Side-chain chemistry at a mixed helix, loop and strand surface of a BLUF domain-containing protein

The target is a BLUF domain-containing protein from Comamonas odontotermitis; BLUF domains are flavin-binding modules that sense blue light. The site poses a mixed chemical problem. One part is a helix face of small, mostly apolar residues, which offers a binder little to grip except shape and hydrophobic contact. Beside it runs a strand whose backbone can form hydrogen bonds, and a loop between them carries positive charge and imidazole rings. A binder has to bury apolar groups against the first part while satisfying polar groups on the others. The binder here is a nanobody, a single antibody domain with three variable loops (CDR1 to CDR3). All structures and binding outcomes described below are computed; none has been measured.

Target sequence: MLPPLHCLLYTSQIAPDLDIHQVGQIVKQARELNAIQGITGMLVFDGERFAQYVEGPAEAISPLATKLAVDARHRHFNPLLKQQLAGERRFASWAMGYSDSDMDALDIEALSSMESGRALEYFCTATTAIDSL

Starting nanobody sequence: QVQLQESGGGLVQPGGSLRLSCAASGRIFSNYYMSWFRQAPGKEREFVAVAKKANNIEFYADSVQGRFTVSRDDAKNTVYLQMNSLKPEDTAVYYCAIGRTVGRAEDYEYWGQGTQVTVSS

Computed backbone of the complex, before any changes:
């Protein structure tokens, strides 16, 4: 049997001294590392806040969660869900998307106050409308 | 308005166990995080473990994963840290903290005064 997968869903705010150019560098590095570690999911940025869902082996997800909690590139790390994945992966790869505040956007502020199950359902539904970058 | 008091620290041999308690007075909203931090001499305060009251989220720093367990007793308004397989590098003052987010120490609103844990043969 394959080892079970784990997942993490969180929100955070971009650090005040981090500019959009540095966000692009973070995304490039994350894409490469996540592919190596078998991490799939999506990071969404709305200009101020991040929301990310990741799934993968527990030995990759657990250290990532700790690194995210103390990462100086964002503040107010708010984990909404961290658990064993019930079923198959929800994402084929790891990607980044931008959420415009227009209609059909992922509302990261609203997401940050949801209960875990609702938060995951909302994230996965809302991100189907977000173009990958 | 919220006061936190840690207890349960002490001197223990390597491989031993201790259970820390953090009793809170006042109202703690269900969506707040109750976290443990520690500070060794000459080092900055570092994250150890967190429990979120509303949805039972727990997670741990890598250095304590598998050895420490956080839990809570809502009737006593208390959070616990069970520390097993203690090592000399776990020697520190342990602090309980409460905040709206998990993050660096600067993100927490309420702190206890700390309890000393010393792991030495």
């Amino acid at each position: 049997m394959l080892p079970p997968l784990h997942c993490l869903l969180y929100t955070s705010q971009i650090a005040p001294d981090l500019d959009i150019h540095q966000v692009g560098q973070i995304v490039k590095q994350a894409r490469e590392l996540n592919a190596i570690q078998g991490i799939t999911g999506m990071l969404v940025f709305d200009g101020e806040r991040f929301a990310q869902y990741v799934e993968g082996p527990a030995e990759a997800i657990s250290p990532l969660a700790t690194k995210l909690a103390v990462d100086a590139r964002h503040r107010h790390f708010n984990p909404l869900l961290k658990q064993q994945l019930a079923g198959e992966r929800r994402f084929a790869s790891w990607a980044m998307g931008y959420s415009d505040s227009d209609m059909d956007a992922l509302d990261i502020e609203a997401l940050s106050s949801m209960e875990s199950g609702r938060a995951l359902e909302y994230f996965c539904t809302a991100t189907t409308a977000i173009d990958s970058l | 308005q919220v006061q936190l008091q840690e207890s349960g620290g002490g001197l223990v041999q390597p491989g031993g166990s201790l259970r820390l308690s953090c009793a809170a007075s006042g109202r703690i909203f269900s969506n707040y995080y109750m976290s443990w931090f520690r500070q060794a001499p000459g080092k900055e305060r570092e994250f150890v473990a967190v429990a979120k009251k509303a949805n039972n989220i727990e997670f741990y720093a890598d250095s304590v994963q598998g050895r420490f367990t956080v839990s809570r007793d809502d009737a006593k308004n208390t959070v616990y840290l069970q520390m097993n397989s203690l090592k000399p590098e776990d020697t520190a003052v342990y602090y309980c903290a409460i905040g709206r987010t998990v993050g660096r120490a600067e993100d927490y609103e309420y702190w206890g005064q700390g309890t000393q844990v010393t792991v030495s043969s």

Residues are numbered sequentially along each chain, not by an antibody scheme. On the target, the helix surface includes Pro63, Ala65, Thr66, Ala69 and Val70, the loop includes His74, Arg75, His76 and Phe77, and the strand runs from Asn78 to Lys82. In the starting model, the binder's Phe59 (CDR2) covers target Ala65, Ala69, Phe77 and Lys82, while Ile57 (CDR2) lies against Leu80. Binder Val102 (CDR3) pairs backbone to backbone with target Phe77 and also touches Pro79. Binder Tyr33 (CDR1) contacts Pro79 and hydrogen-bonds to Asn78 and to the backbone of Pro79. Each variant below is compared with the parent sequence, meaning the best design up to that point.

Binding was evaluated for phenylalanine in place of Tyr33 together with proline in place of Arg100, which is predicted to help binding. This variant becomes the parent sequence. Position 33 is in CDR1 and position 100 in CDR3. Phe33 keeps the ring against target Pro79 but, lacking the hydroxyl, gives up both hydrogen bonds of Tyr33. Arg100 has no steady contact, and Pro100 only grazes Asn78. Binder Asp62 also loses its contact with target Pro63. The contacts listed do not explain the gain, and the two mutations are not separated.

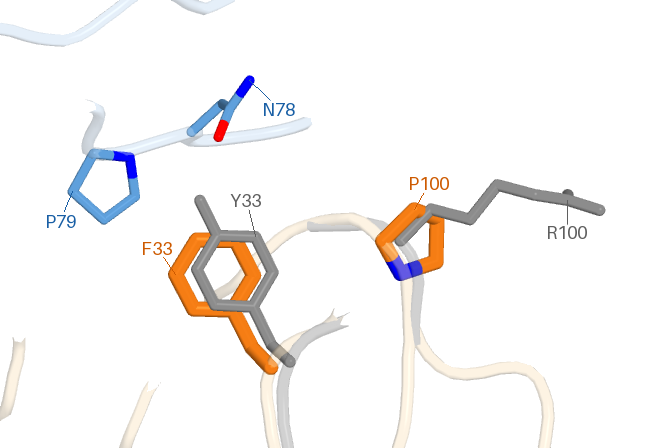
Close-up of phenylalanine in place of Tyr33 and proline in place of Arg100, with the old side chains in gray, the new ones in orange and target residues Asn78 and Pro79 in blue. Each close-up shows one of several predicted models, with close polar atoms joined by dashes; a bond that most other predictions lack is treated as absent in the text.

Entry: arginine in place of Phe33 and glutamine in place of Phe59; predicted effect: strongly unfavorable for binding. The parent sequence stands. In the parent, Phe33 rests on target Pro79 and Phe59 covers Ala69, Phe77 and Pro79. For the variant, the model settles on no reliable placement, so no new contacts can be read. Both mutations replace an aromatic ring at an apolar contact with a polar or charged group, which probably costs hydrophobic burial; the pair does not show which matters more.

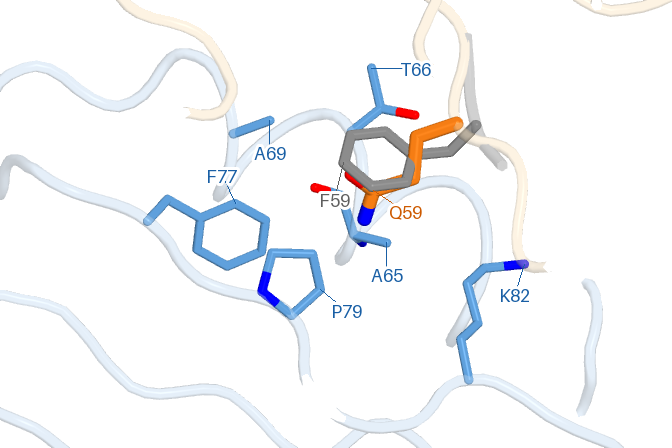
Close-up of glutamine in place of Phe59, with the variant laid onto the earlier design's pose, near target residues Ala65, Thr66, Ala69, Phe77, Pro79 and Lys82.

The affinity conferred by arginine in place of Ile57 and threonine in place of Val102 is predicted to trail that of the parent sequence by a wide margin, and the parent is kept. Ile57 lies along target Pro79, Leu80 and Leu81; Val102 touches Phe77 and Pro79 and shares a backbone pairing with Phe77. The variant's pose is too uncertain to show what replaces these contacts. A plausible reason is that both mutations add polarity where the parent presents aliphatic side chains, though their effects remain joined.

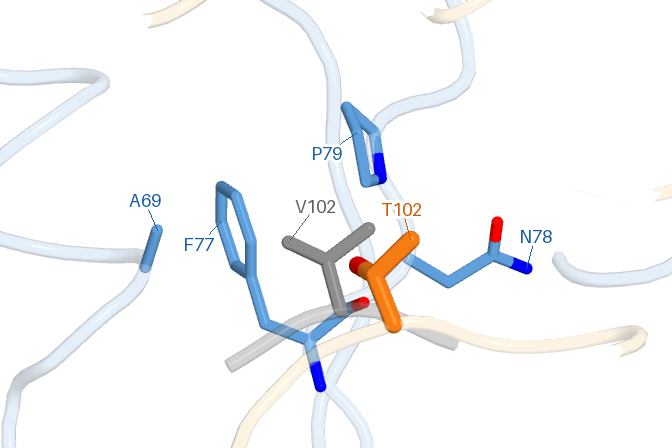
Close-up of threonine in place of Val102, with the variant laid onto the earlier design's pose, near target residues Ala69, Phe77, Asn78 and Pro79.

In the variant with isoleucine in place of Gly103, the binder's hold on the target is predicted to be much weaker, so the parent sequence is unchanged. Gly103 is in CDR3 and only just reaches target Ala69. The variant yields no trustworthy pose. Because this mutation is tested alone, the predicted loss belongs to it. The likely reason is size: glycine has no side chain, and isoleucine adds a branched one where the loop passes close to the helix.

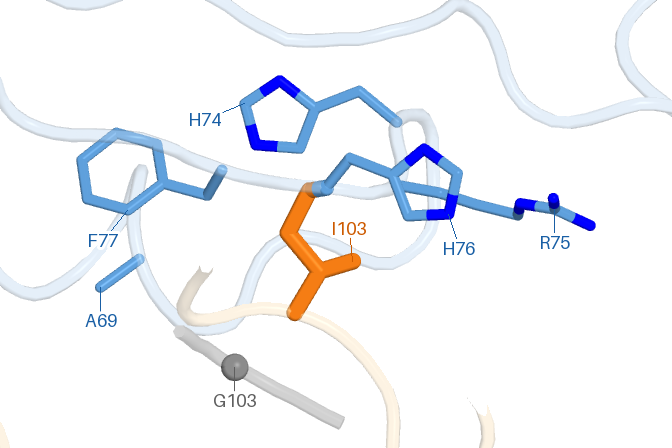
Close-up of isoleucine in place of Gly103, near target residues Ala69, His74, Arg75, His76 and Phe77.

For the variant with tyrosine in place of Ile57 and asparagine in place of Asp107, affinity for the target is predicted to decrease sharply. The parent sequence remains. Ile57 sits against target Pro79, Leu80 and Leu81, whereas Asp107, in CDR3, makes marginal contact with His76. The modelled position of the variant is unreliable. One mutation exchanges a compact aliphatic group for a larger phenol, and the other removes a negative charge near a basic loop. Either could contribute, and this pair cannot tell them apart.

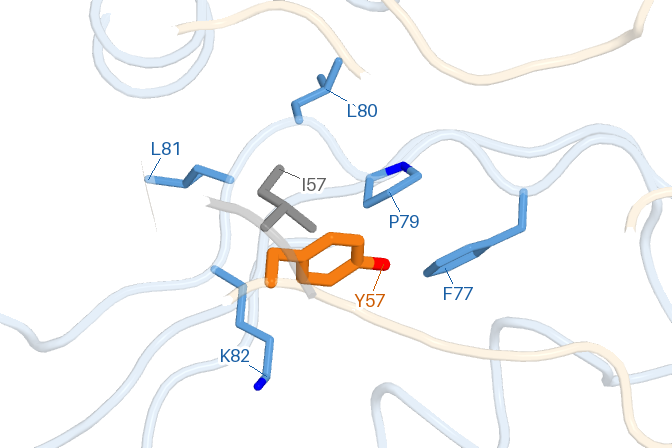
Close-up of tyrosine in place of Ile57, near target residues Phe77, Pro79, Leu80, Leu81 and Lys82.

Scored the variant with threonine in place of Ile28 and aspartate in place of Glu106; predicted verdict: beneficial. It becomes the parent sequence. Position 28 is in CDR1 and position 106 in CDR3, and neither has a steady target contact before or after. Elsewhere, binder Asn55 (CDR2) gains a side-chain hydrogen bond to the backbone of target Leu80, while Ile57 loses its contact with Leu80. These shifts do not clearly account for the improvement, and neither mutation can be credited alone.

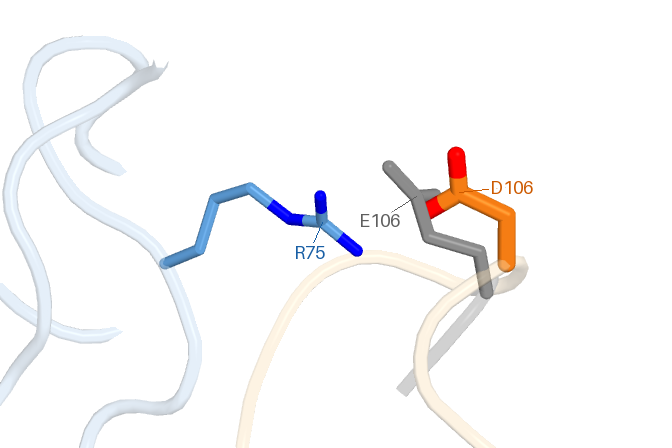
Close-up of aspartate in place of Glu106, near target residue Arg75.

Binding was evaluated for tyrosine in place of Phe33 and glycine in place of Thr101, which is predicted to hurt binding severely. The parent sequence is retained. Phe33 lies on target Pro79, and Thr101, in CDR3, touches His76, Phe77 and Asn78. No dependable pose emerges for the variant. Tyr33 restores the residue of the starting design, which was modelled in place there, so the loss of the Thr101 side chain may matter more; that remains an inference, since the mutations are tested together.

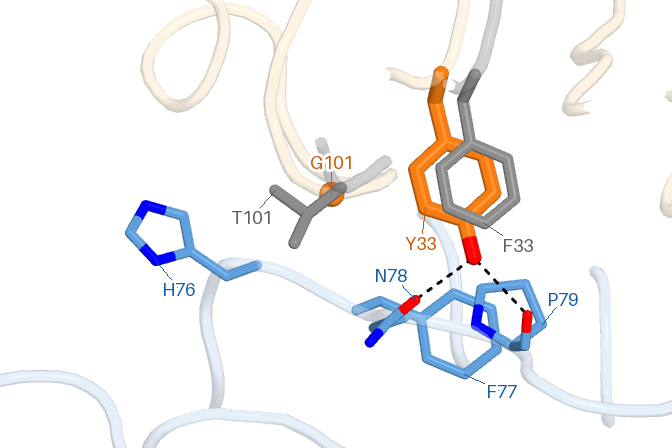
Close-up of tyrosine in place of Phe33 and glycine in place of Thr101, near target residues His76, Phe77, Asn78 and Pro79.

Entry: arginine in place of Phe33 and alanine in place of Thr101; predicted effect: strongly unfavorable for binding. The parent sequence does not change. The contacts at stake are those of Phe33 with target Pro79 and of Thr101 with His76, Phe77 and Asn78. The variant again lacks a reliable placement. Arginine brings charge to an apolar contact, and alanine shortens the side chain at position 101. Both changes could reduce contact, but their shares are unknown.

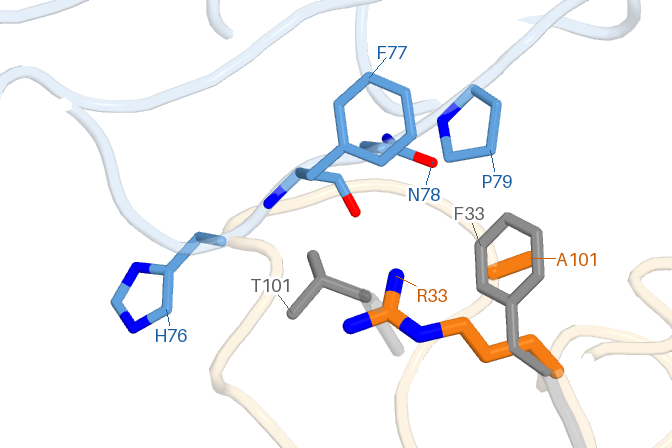
Close-up of alanine in place of Thr101 and arginine in place of Phe33, with the variant laid onto the earlier design's pose, near target residues His76, Phe77, Asn78 and Pro79.

The affinity conferred by lysine in place of Phe59, lysine in place of Thr101 and phenylalanine in place of Gly103 is predicted to trail far behind that of the parent sequence, which is kept. Phe59 covers target Ala65, Thr66, Ala69 and Phe77; Thr101 touches His76, Phe77 and Asn78; Gly103 just meets Ala69. The model gives no firm pose for the variant. Two added positive charges near a basic loop, plus a bulky ring in place of glycine, offer several possible causes and no way to rank them.

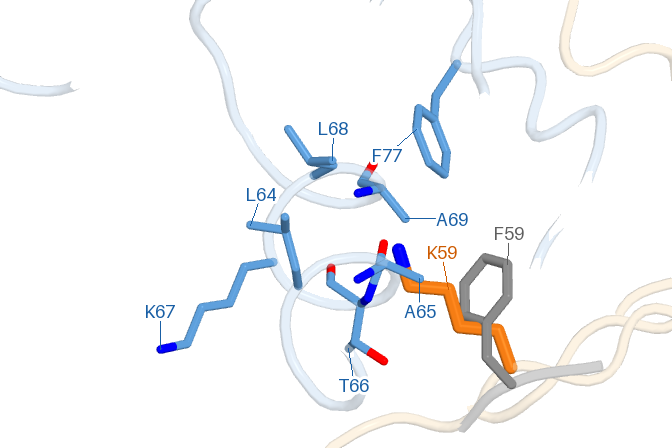
Close-up of lysine in place of Phe59, with the variant laid onto the earlier design's pose, near target residues Leu64, Ala65, Thr66, Lys67, Leu68, Ala69 and Phe77.

In the variant with glutamate in place of Asp107, the binder's hold on the target is predicted to be stronger, and this variant becomes the parent sequence. Asp107 forms a salt bridge with target Arg75. Glu107 still lies against Arg75 and adds a side-chain hydrogen bond to the backbone of His76. The mutation stands alone, so the predicted gain is its own. Glutamate keeps the negative charge on a longer side chain, which probably helps it serve both residues.

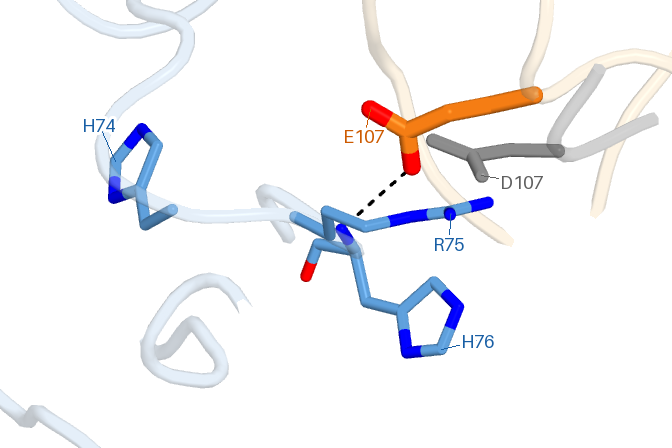
Close-up of glutamate in place of Asp107, near target residues His74, Arg75 and His76.

For the variant with leucine in place of Ile57, valine in place of Glu58 and aspartate in place of Gly103, affinity for the target is predicted to fall steeply. The parent sequence stays. Ile57 contacts target Pro79, Leu81 and Lys82, its CDR2 neighbor Glu58 lightly touches Lys82, and Gly103 skims Ala69. No well-defined pose is available for the variant. Leucine is still aliphatic, so lost hydrophobicity at position 57 is an unlikely cause; the three mutations are otherwise inseparable.

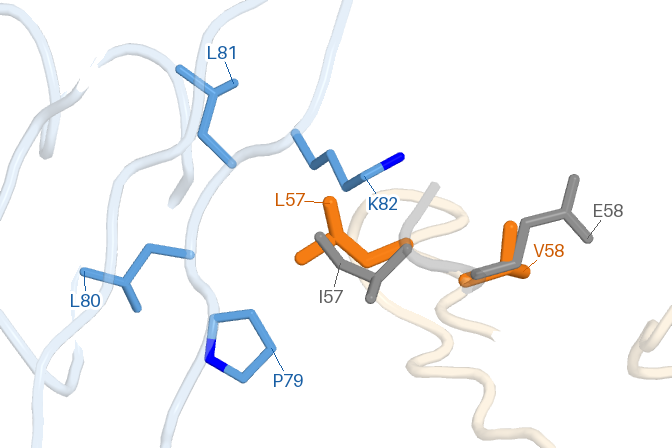
Close-up of leucine in place of Ile57 and valine in place of Glu58, near target residues Pro79, Leu80, Leu81 and Lys82.

Scored the variant with glutamine in place of Phe59; predicted verdict: strongly detrimental. The parent sequence is kept. Here the mutation is alone and its contacts can be read. Phe59 covers target Ala65, Thr66, Ala69, Phe77 and Lys82; Gln59 retains only a side-chain hydrogen bond to the backbone of Ala65. Binder Val102 gains contact with Phe77, but Phe47 (framework) loses Thr66 and Ile57 loses Lys82. One hydrogen bond probably does not repay the lost apolar contact.

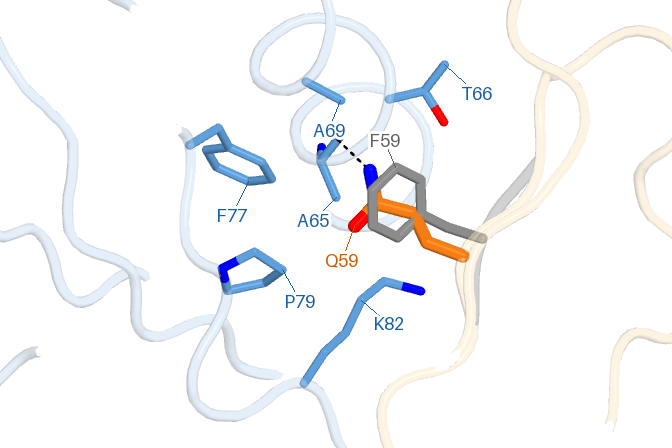
Close-up of glutamine in place of Phe59, near target residues Ala65, Thr66, Ala69, Phe77, Pro79 and Lys82.

Binding was evaluated for aspartate in place of Glu109, which is predicted neither to help nor to hurt binding. The parent sequence is therefore unchanged. Position 109 lies late in CDR3 and has no steady target contact with either residue. The mutation also preserves the negative charge, so a neutral result is unsurprising for a side chain away from the interface.

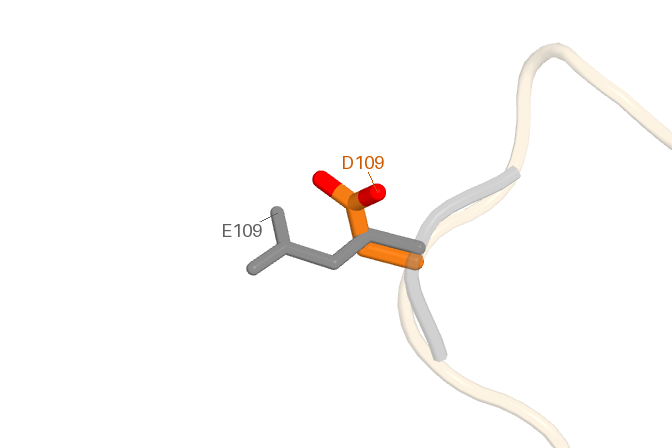
Close-up of aspartate in place of Glu109, with no target residue close enough to be drawn.

Entry: glycine in place of Asn55 and threonine in place of Ala105; predicted effect: neutral for binding. The parent sequence remains. Asn55 uses its side chain to hydrogen-bond to the backbone of target Leu80. Gly55 instead pairs backbone to backbone with Lys82 and makes a backbone hydrogen bond to Ser116. Position 105, in CDR3, has no steady contact either way. Val102 gains Phe77 and Glu107 gains His76, while Phe47 loses Thr66, Ile57 loses Lys82 and Arg104 (CDR3) loses Val70. These exchanges may roughly balance.

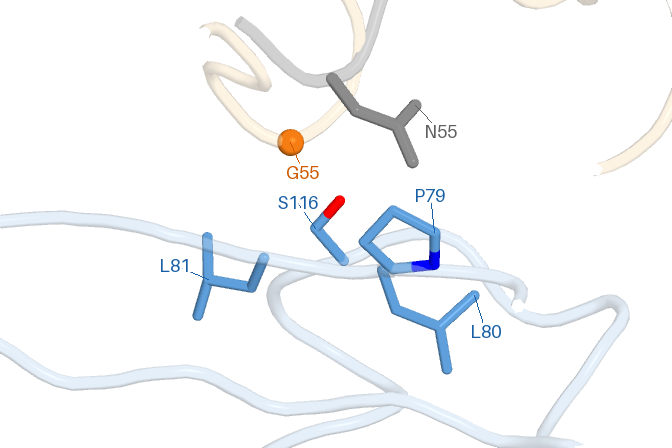
Close-up of glycine in place of Asn55, near target residues Pro79, Leu80, Leu81 and Ser116.

The affinity conferred by leucine in place of Lys53, isoleucine in place of Phe59 and threonine in place of Ala105 is predicted to exceed that of the parent sequence, and this variant becomes the new parent. Positions 53 (CDR2) and 105 have no steady target contact before or after. Ile59 keeps the contacts of Phe59 with target Ala65, Thr66, Phe77 and Lys82 but gives up Ala69, which Phe47 now covers instead of Thr66. Ile57 gains Leu80, and Glu58 gains a backbone hydrogen bond to Lys82; the Asn55 hydrogen bond to Leu80 and the contact of Val102 with Pro79 disappear. Isoleucine probably suits position 59 because it remains apolar, but the gain belongs to the three mutations together.

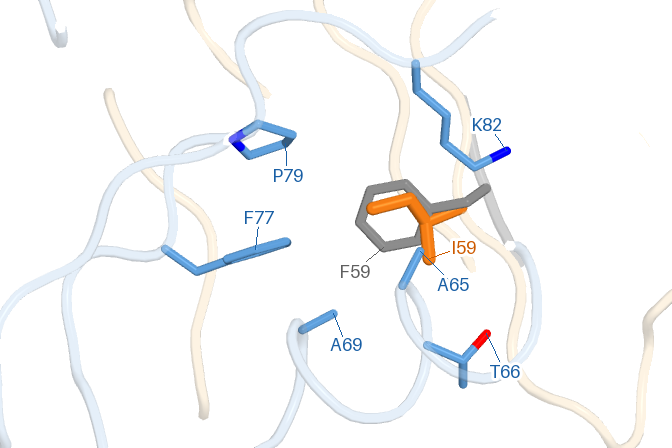
Close-up of isoleucine in place of Phe59, near target residues Ala65, Thr66, Ala69, Phe77, Pro79 and Lys82.

In the variant with tyrosine in place of Val102, the binder's hold on the target is predicted to be much weaker. The parent sequence stands. Tyr102 keeps the contacts of Val102 with target Ala69 and Phe77, keeps the backbone pairing with Phe77, and even adds a side-chain hydrogen bond to the backbone of Ala69. Phe33 and Lys52 (CDR2) also gain contacts with Asn78. Against this, Phe47 loses Ala69, Glu58 loses its hydrogen bond to Lys82, and Ile59 loses Thr66. The larger side chain may displace its neighbors, at a cost that the added contacts do not offset.

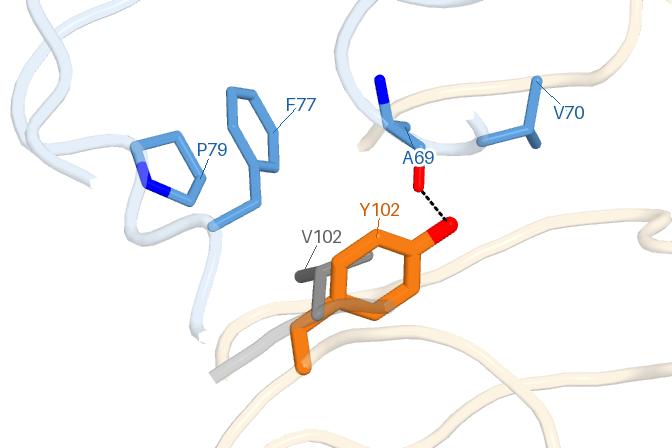
Close-up of tyrosine in place of Val102, near target residues Ala69, Val70, Phe77 and Pro79.

For the variant with aspartate in place of Phe33, threonine in place of Val102 and serine in place of Asp106, affinity for the target is predicted to drop greatly, and the parent sequence is kept. Phe33 touches target Pro79, but Asp33 has no steady contact. Thr102 retains the contacts and backbone pairing of Val102, and Ser106 loses a marginal contact with Arg75. Lys52 gains Asn78 and Pro79, and Ile59 gains Pro79 but loses Thr66; Phe47 loses Ala69 and Glu58 loses Lys82. Replacing an aromatic ring with a charge at position 33 is a likely contributor, though not an isolated one.

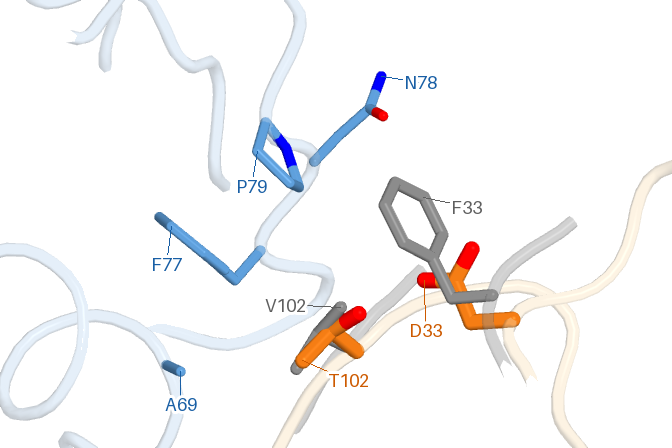
Close-up of threonine in place of Val102 and aspartate in place of Phe33, near target residues Ala69, Phe77, Asn78 and Pro79.

Scored the variant with tyrosine in place of Glu107; predicted verdict: detrimental, though less severely than the largest losses above. The parent sequence is unchanged. Tyr107 still touches target Arg75, adds contact with His76 and keeps a side-chain hydrogen bond to the His76 backbone. Thr101 gains a hydrogen bond to His76, while Ile59 loses Thr66 and Arg104 loses Ala72. The probable reason is charge: tyrosine cannot supply the negative group that glutamate places beside Arg75.

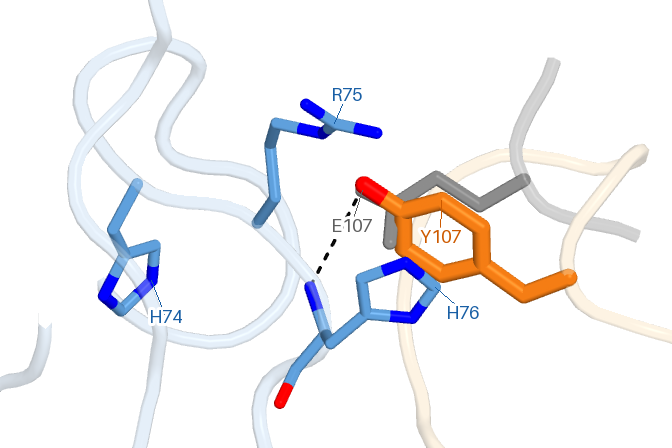
Close-up of tyrosine in place of Glu107, near target residues His74, Arg75 and His76.

The best design overall is the variant that combines Leu53, Ile59 and Thr105 with the earlier accepted mutations Thr28, Phe33, Pro100, Asp106 and Glu107. It is predicted to bind far better than the starting nanobody, and its modelled interface is well defined.

Best nanobody sequence: QVQLQESGGGLVQPGGSLRLSCAASGRTFSNYFMSWFRQAPGKEREFVAVAKLANNIEIYADSVQGRFTVSRDDAKNTVYLQMNSLKPEDTAVYYCAIGPTVGRTDEYEYWGQGTQVTVSS

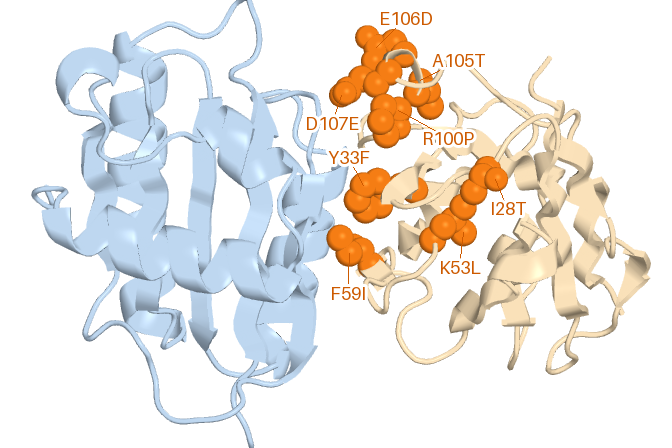
The whole final complex, with the target in pale blue, the binder in pale orange and the side chains that differ from the start shown as orange spheres.

Taken together, the predictions favor a binder that matches each part of this site with a different chemistry. Against the helix and the adjoining Phe77, position 59 needs an apolar side chain: glutamine alone is strongly disfavored, lysine appears only in a failing combination, and isoleucine appears in a favored one. Position 102 favors a compact valine beside Ala69 and Phe77. Tyrosine alone is strongly disfavored there, and threonine fails in two combinations. Position 103 favors glycine; isoleucine alone is disfavored, and phenylalanine and aspartate occur only in failing groups.

Along the strand, isoleucine at position 57 is the safest choice, although arginine, tyrosine and leucine were each tested only alongside other mutations. Position 33 favors an aromatic ring on Pro79, and every combination that puts a charge there fails. Facing the loop, position 107 favors a negative charge near Arg75, with glutamate better than aspartate and tyrosine worse. Threonine at position 101 is best kept, since glycine, alanine and lysine all appear in failing combinations. Phe47, Tyr60 and Arg104 also contribute contacts, but no mutation tests them.

The main things to avoid are polar or charged groups at the apolar contacts, added bulk at positions 102 and 103, and loss of negative charge at position 107. Extra contacts are not a sufficient guide: Tyr102 and Tyr107 both gain some, yet are predicted to bind less well. Conversely, some favored mutations lie at positions without steady contact, and their benefit remains unexplained.